Researcher: An arginine stands out on a helix at this site, offering both a positive charge and a long hydrocarbon stem. The target is a DinB-like domain-containing protein from Paenibacillus: MEEMIWRQLDFVRSQTLKLVRTIPEEKLTMIPAGFRNHMLWNLGHLALVLDKYAYSFTGRTPKLPAIYQELFANGTVPAEWSSESPALDEILKVLEDQPLQVKAELSGRLEEKIDPYTTSSGYRIETVGQLINFTTYHEGMHFSVLKLYNKIV

The binder is a nanobody, numbered sequentially along its chain rather than by an antibody scheme, and it starts as: QVQLVESGGGPVEAGGSLRLSCAASGRTYLVSIMAWFRQAPGKEREFLSVLRLSSGETSIADSVKGRFTMSRDPAKITVYLQMNGLKPEDTAVYYCAAGIFLGDFDYLGNEDFDDWGQGTQVTVSS

Here is the predicted structure of the unmutated complex.
Amino acid sequence: MEEMIWRQLDFVRSQTLKLVRTIPEEKLTMIPAGFRNHMLWNLGHLALVLDKYAYSFTGRTPKLPAIYQELFANGTVPAEWSSESPALDEILKVLEDQPLQVKAELSGRLEEKIDPYTTSSGYRIETVGQLINFTTYHEGMHFSVLKLYNKIV
Amino acid sequence: QVQLVESGGGPVEAGGSLRLSCAASGRTYLVSIMAWFRQAPGKEREFLSVLRLSSGETSIADSVKGRFTMSRDPAKITVYLQMNGLKPEDTAVYYCAAGIFLGDFDYLGNEDFDDWGQGTQVTVSS
Repeated sequence: MEEMIWRQLDFVRSQTLKLVRTIPEEKLTMIPAGFRNHMLWNLGHLALVLDKYAYSFTGRTPKLPAIYQELFANGTVPAEWSSESPALDEILKVLEDQPLQVKAELSGRLEEKIDPYTTSSGYRIETVGQLINFTTYHEGMHFSVLKLYNKIV
Repeated sequence: QVQLVESGGGPVEAGGSLRLSCAASGRTYLVSIMAWFRQAPGKEREFLSVLRLSSGETSIADSVKGRFTMSRDPAKITVYLQMNGLKPEDTAVYYCAAGIFLGDFDYLGNEDFDDWGQGTQVTVSS
């Protein structure tokens, strides 16, 4: 069961990175009409959410610089940024390294209880493994946003 | 996007050795694995070896284990295939490939490779 979660995490992140390879770099910071963020924001957001779920919500030290919370947290928008965003290649390197780093820290610990957390959609999460499993759904949502944005920008 | 250039092919007598090189250029920050394949006339492309750039981890096909070794130059995006004990059956066009794949190599498929070189001919005479 634990191995299935790690395989899913690896697969989902690999698909995100393969999608980015197909997108002209100049599109990554274009904000589509009717929307408030762009593909680069969505990539930073993916990095931030996995970092929070794997570490902050499990009582561990976050790995990402504080700038990720400032720029990529829910409710933030690129038009209101007061700091310069990390470079694309920095964000992509973070995204590439995260699954292995998370597995290295949490392998064997997926049954650990956390303070219960209810997602904005009402899904109740009570263990480390459930936190990690939820992030693959979350990434799938943003993967679809990336695909849509690529078509409309 | 990523350009792959193979070198080191050519004619060789049976029992001999060759070392193939593949240099990657372009958007190489989007490459996590590199691999060697070969294709003999009239046959399907055959996987030979793969290497994970971040760690140097390798996997090699059973058909060439013990004779072929894959390695990398850690200072640049270049991988090598050392081929020893060559046989006429090793005659083929050898291709370098690159892709993004974060999982265990047991689950690696041909679809995980996005970039391919033009190939280099290896011809082993008897």

Modeller: Every structure and every verdict on binding here comes from computation, not measurement. Each mutation is in the nanobody, and each mutant is compared with the parent sequence, the best design up to that point. The starting design has no reliable placement on the target, so its contacts are unknown.

Researcher: Should I expect Asp114 to Phe, in the CDR3 loop, to leave binding intact, or change it?

Modeller: Change it, for the worse, by prediction. An aromatic ring replaces a negative charge, but the mutant has no dependable pose either, so contacts cannot explain the loss.

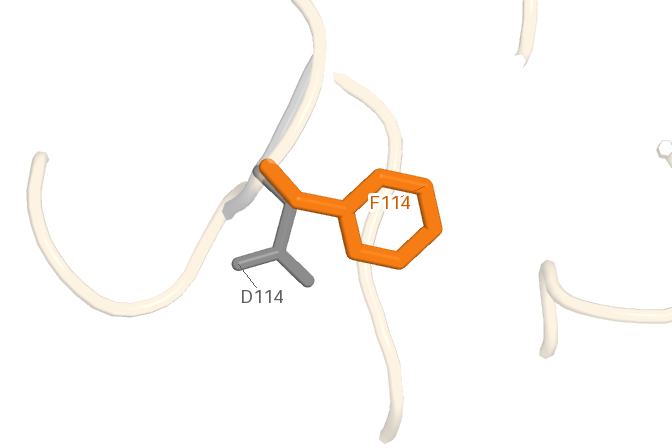
Binder Asp114 to Phe, with the old side chain gray and the new one orange; target residues, blue in close-ups, are too distant to appear here. In every panel, a dashed line is a polar contact in that particular model; the discussion ignores those that don't recur across predictions.

Researcher: Explain how Glu111 to Tyr, also in CDR3, changes binding.

Modeller: It erodes predicted binding. This too trades an acid for an aromatic residue, and what either one touches is uncertain.

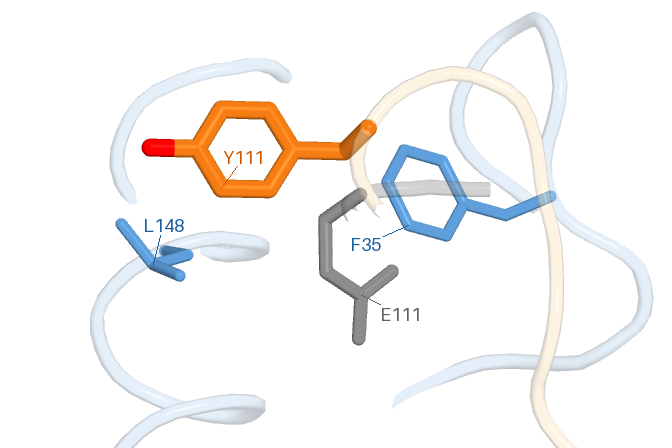
Binder Glu111 to Tyr, with target Phe35 and Leu148 and the old binder overlaid on the new pose.

Researcher: Is binding lost with Ile100 to Leu, near the start of CDR3?

Modeller: Yes, modelled binding declines. Leucine keeps the size and hydrophobicity but branches farther from the backbone. Shape may matter here, though no firm pose supports that inference.

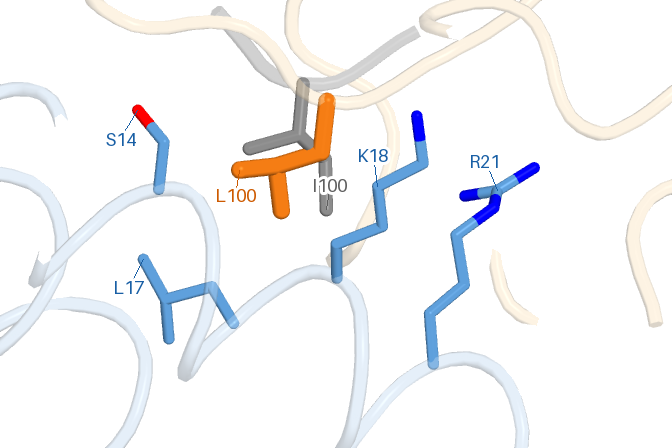
Binder Ile100 to Leu, with target Ser14, Leu17, Lys18 and Arg21.

Researcher: Should I expect Arg27 to Lys, in CDR1, to leave binding intact, or change it?

Modeller: Leave it roughly intact, the prediction says. Both side chains are long and positive, which may make them interchangeable. Without a gain, the parent sequence keeps its arginine.

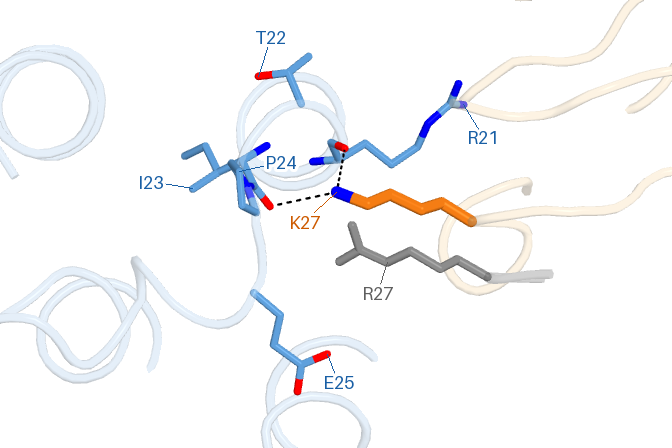
Binder Arg27 to Lys, with the target stretch from Arg21 through Glu25.

Researcher: Explain briefly how Leu30 to Arg, in the same loop, affects binding.

Modeller: It weakens computed binding. Burying a charge where a hydrophobic group sat can be costly, but the placement is too uncertain to show that here.

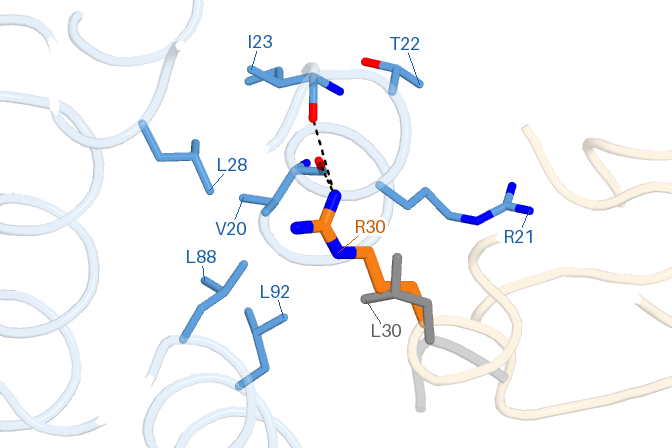
Binder Leu30 to Arg, with target residues including Val20, Arg21, Leu88 and Leu92.

Researcher: Is binding lost with Leu102 to Arg, in CDR3?

Modeller: Yes, it is predicted to decline. The position may prefer a nonpolar side chain to a long charged one, although neither has identifiable partners in these models.

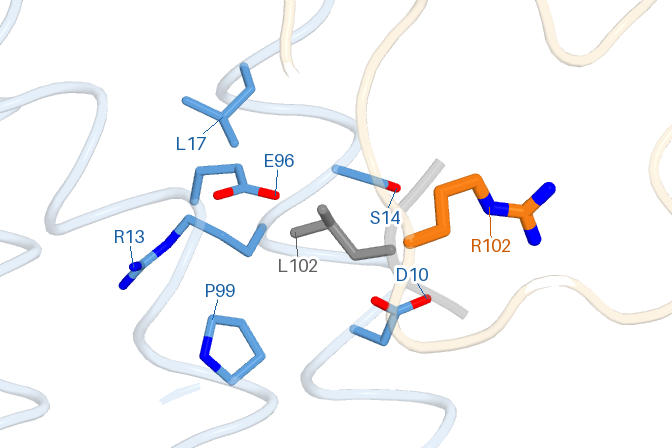
Binder Leu102 to Arg, with target Asp10, Arg13, Ser14, Leu17, Glu96 and Pro99.

Researcher: Should I expect Asp115 to Trp, at the end of CDR3, to preserve binding or change it?

Modeller: Expect a change for the worse. A small acid becomes the bulkiest aromatic residue, and without a settled pose, lost charge cannot be separated from added bulk.

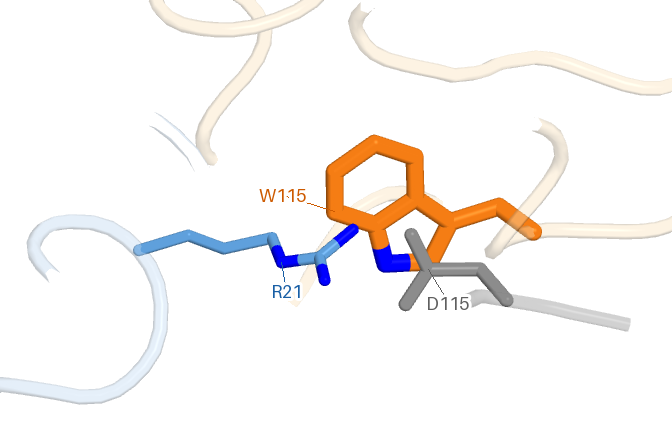
Binder Asp115 to Trp, with target Arg21.

Researcher: What does Tyr107 to Phe, in the middle of CDR3, do to binding?

Modeller: It leaves predicted binding about as is. Only the hydroxyl is removed, which suggests that it contributes little in this background. The parent sequence retains tyrosine.

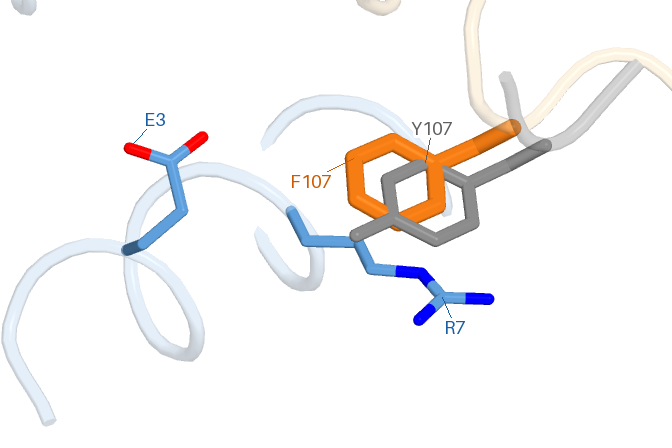
Binder Tyr107 to Phe, with target Glu3 and Arg7.

Researcher: Is binding lost with Asp114 to Ser, in CDR3?

Modeller: Yes, it falls in the model. Serine stays small and polar but has no charge. The starting loop may depend on that aspartate, though no trustworthy contacts show how.

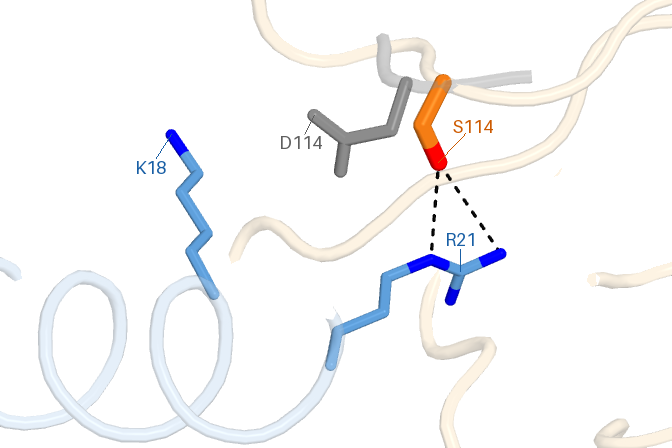
Binder Asp114 to Ser, with target Lys18 and Arg21.

Researcher: Should I expect the nearby Asp112 to Asn to leave binding intact, or alter it?

Modeller: Alter it, for the worse, as computed. Asparagine is nearly the same shape but neutral, so the charge may be useful, even though its partner is unresolved.

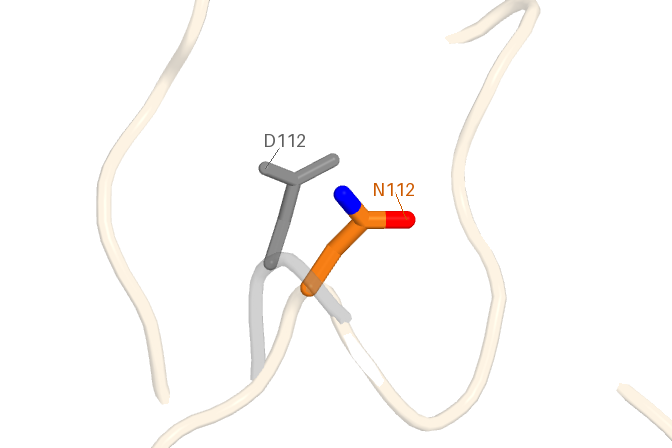
Binder Asp112 to Asn, with the old binder overlaid on the new pose and no target residue near enough to draw.

Researcher: Explain how Phe101 to Leu, in CDR3, affects binding.

Modeller: It erodes modelled binding. A flat ring gives way to a smaller, branched hydrophobic group. Neither model is firm enough to say whether the ring serves the interface or the loop itself.

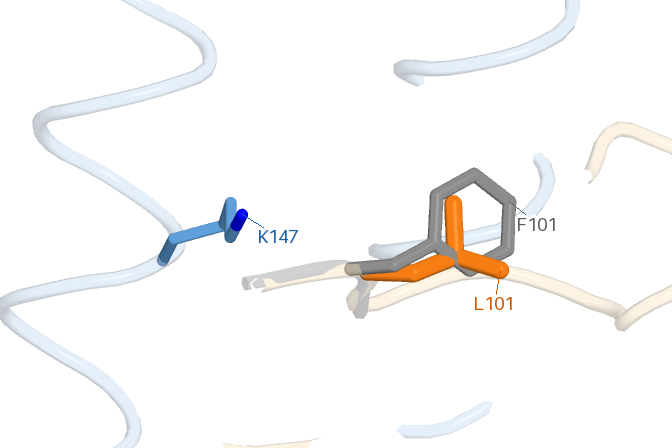
Binder Phe101 to Leu, with target Lys147 and the old binder overlaid on the new pose.

Researcher: Is binding lost with Tyr107 to Lys, in the same loop?

Modeller: Yes, predicted binding declines. Since phenylalanine is tolerated and lysine is not, the ring probably matters at this position.

Researcher: And separately, should I expect Asp114 to Tyr to leave binding intact, or change it?

Modeller: Change it, for the worse, by prediction. Phenylalanine, serine and tyrosine all fall short of aspartate in the starting background, with no reliable contacts to explain why.

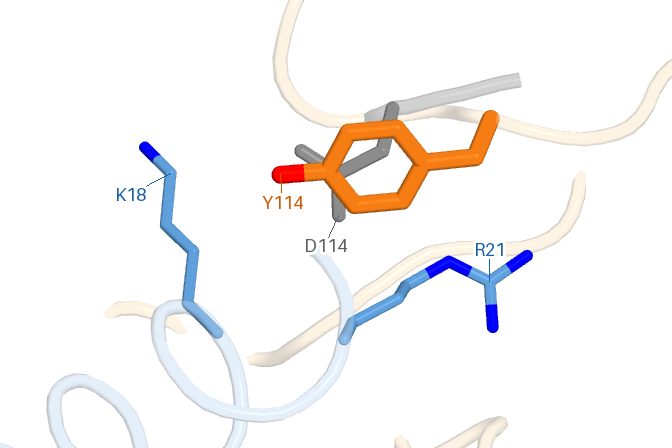
Binder Asp114 to Tyr, with target Lys18 and Arg21.

Researcher: Returning to Tyr107 to Lys, what do its contacts say?

Modeller: They cannot account for the predicted decline, because neither the parent sequence nor the mutant docks convincingly. The case for a ring over a flexible positive chain rests on the outcomes alone. The parent sequence is still the starting design.

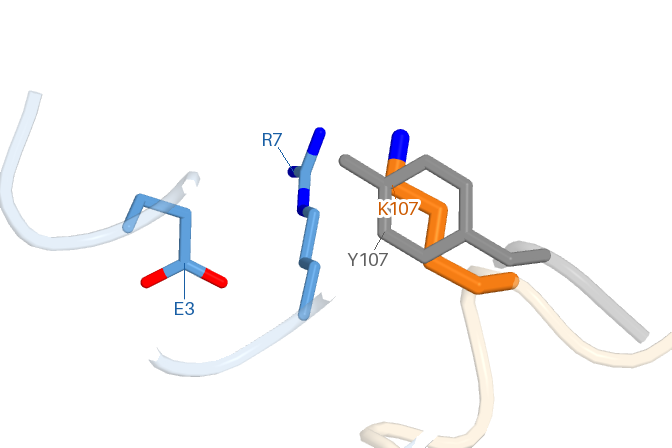
Binder Tyr107 to Lys, with target Glu3 and Arg7.

Researcher: Explain how Asp106 to Arg, at a CDR3 position with no established contacts, changes binding.

Modeller: It boosts predicted binding, and this mutant becomes the parent sequence. The nanobody now has a credible pose, in which Arg106 forms a salt bridge with target Glu3. An aspartate there could repel that glutamate, so reversing the charge plausibly helps this acidic loop settle onto the target.

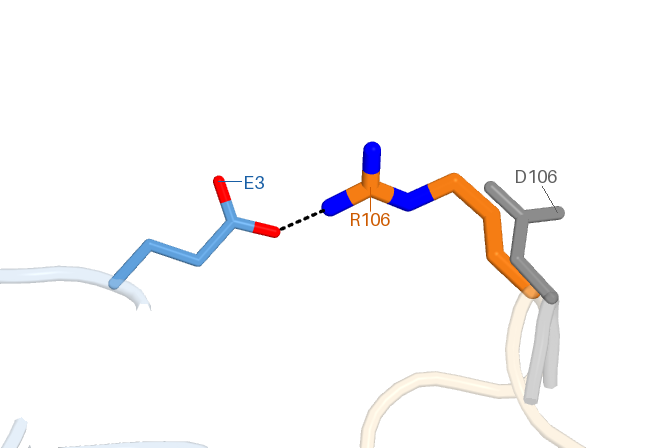
Binder Asp106 to Arg, with target Glu3.

Researcher: In this parent sequence, binder Asp114 makes salt bridges with target Lys18 and Arg21. Is binding lost with Asp114 to Phe here?

Modeller: No, it is predicted to improve, and the mutation is carried forward. Phe114 lies against the same two target residues. Binder Asp112 gains a salt bridge with target Lys18, while the backbone hydrogen bonds linking binder Ile100 and Asp112 to that lysine disappear.

Lysine and arginine have long stems that can support a ring, so the likely benefit is added packing while a neighboring acid takes over some charge pairing. The same mutation is unfavorable in the starting design, which differs only at position 106. Perhaps the ring helps only once the loop is seated.

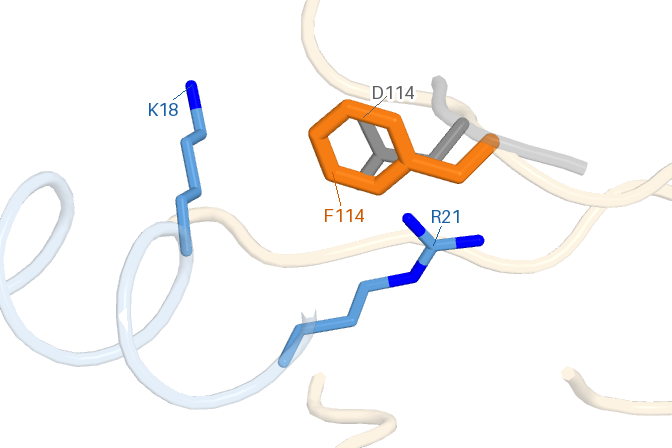
Binder Asp114 to Phe, with target Lys18 and Arg21.

Researcher: Binder Leu102 rests against target Arg13, Ser14 and Glu96, with a backbone hydrogen bond to that serine. Should I expect Leu102 to Asn to leave binding intact, or change it?

Modeller: Change it, very much for the worse, in the prediction. The mutant can no longer be placed reliably, so leucine stays. Asparagine is similar in size, but its amide needs hydrogen-bond partners to repay the cost of leaving water. Together with the arginine result, this suggests that the position needs a nonpolar side chain despite its polar surroundings.

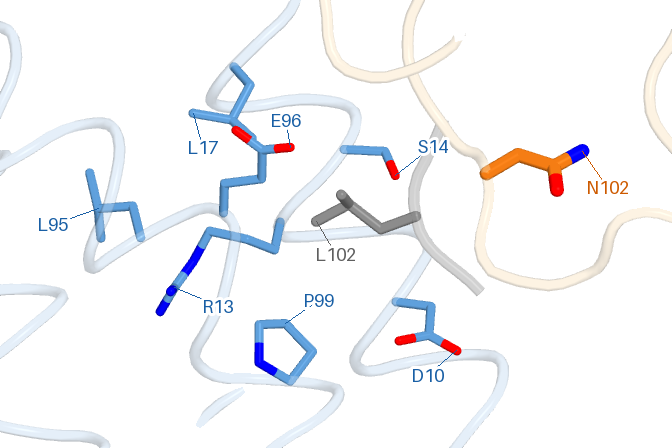
Binder Leu102 to Asn, overlaid on the earlier design's pose, with target residues including Arg13, Ser14, Leu17 and Glu96.

Researcher: Binder Ser32, in CDR1, only grazes target Glu96. Explain briefly how Ser32 to Thr changes binding.

Modeller: It strengthens computed binding, and the mutation joins the parent sequence. Thr32 now sits against target Glu96. Threonine keeps the hydroxyl and adds a methyl group, which probably fills a small gap beside the glutamate.

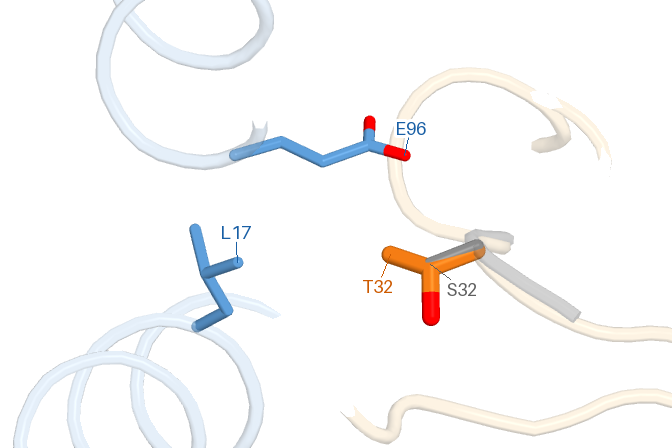
Binder Ser32 to Thr, with target Leu17 and Glu96.

Researcher: Binder Leu102 now touches target Asp10, Arg13, Ser14, Leu17, Glu96 and Pro99, and keeps its backbone hydrogen bond. Is binding lost with Leu102 to Val?

Modeller: No, the prediction is a gain, and valine is kept. It still contacts target Asp10, Ser14 and Pro99 and preserves the backbone hydrogen bond to Ser14, but it no longer reaches target Arg13, Leu17 or Glu96. Elsewhere, binder Ser54 in CDR2 gains a hydrogen bond to target Glu96, and binder Leu30 loses contact with target Leu92.

Unlike arginine and asparagine, valine remains nonpolar, and its shorter side chain may leave target Glu96 freer to meet the binder's serine. A residue can touch less of the target while the modelled interface as a whole improves.

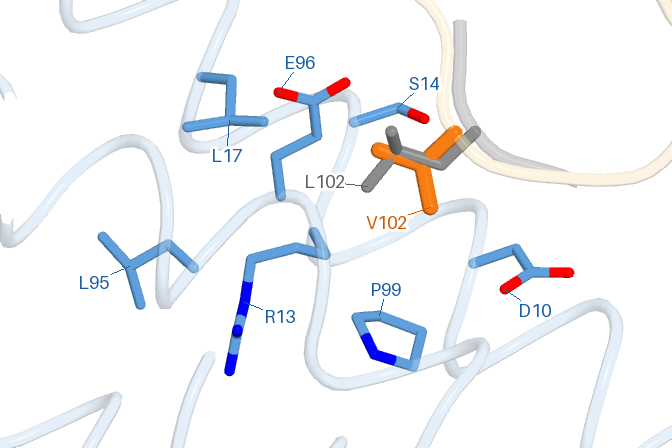
Binder Leu102 to Val, with target residues including Asp10, Ser14, Glu96 and Pro99.

Researcher: Which design comes out best overall?

Modeller: The one combining Ser32 to Thr, Leu102 to Val, Asp106 to Arg and Asp114 to Phe. Its predicted binding is far better than the starting design's, and its interface is modelled with confidence: QVQLVESGGGPVEAGGSLRLSCAASGRTYLVTIMAWFRQAPGKEREFLSVLRLSSGETSIADSVKGRFTMSRDPAKITVYLQMNGLKPEDTAVYYCAAGIFVGDFRYLGNEDFFDWGQGTQVTVSS

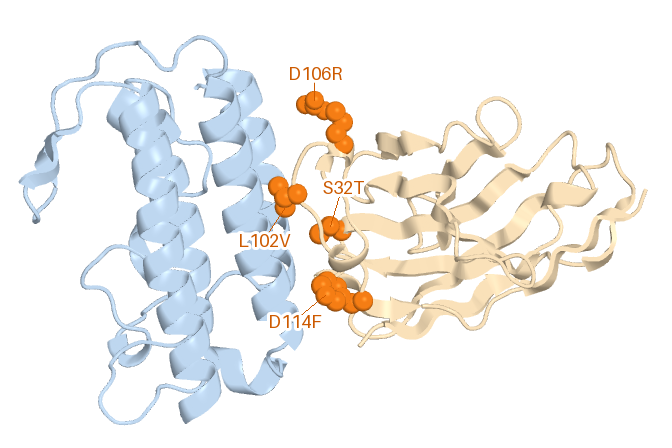
The whole final complex, with the target pale blue, the binder pale orange and the side chains that differ from the start as orange spheres.

Researcher: What does this target want from a binder?

Modeller: The predictions favor both packing and charge pairing around target Lys18 and Arg21. Binder Ile100 and Phe114 lie against both, with Ile100 also reaching target Leu17. Binder Asp112 pairs with the lysine, and binder Asp115 with the arginine.

Farther along, they favor a compact nonpolar residue at binder position 102, against target Ser14, and an aromatic ring at 107, against target Arg7. They also prefer arginine to aspartate at binder position 106, although its salt bridge with target Glu3 is not among the final contacts, so its lasting role is uncertain.

The other loops complete the modelled interface. Binder Thr32 and Ser54 meet target Glu96 with small hydroxyl-bearing side chains, and binder Leu30 rests on target Val20 and Arg21. Binder Arg27 hydrogen-bonds to the backbone of target Ile23. Binder Tyr29, untested by mutation, hydrogen-bonds to target Glu25 and lies against target Leu88, Asp89 and Leu92.

The clearest thing to avoid is a polar or charged side chain at binder position 102. The predictions also disfavor arginine at 30, lysine at 107, leucine at 100 or 101, and the tested replacements of the acids at 111, 112 and 115. Those warnings come from the poorly placed starting design, and as position 114 shows, a predicted preference can reverse once the binder has a settled pose.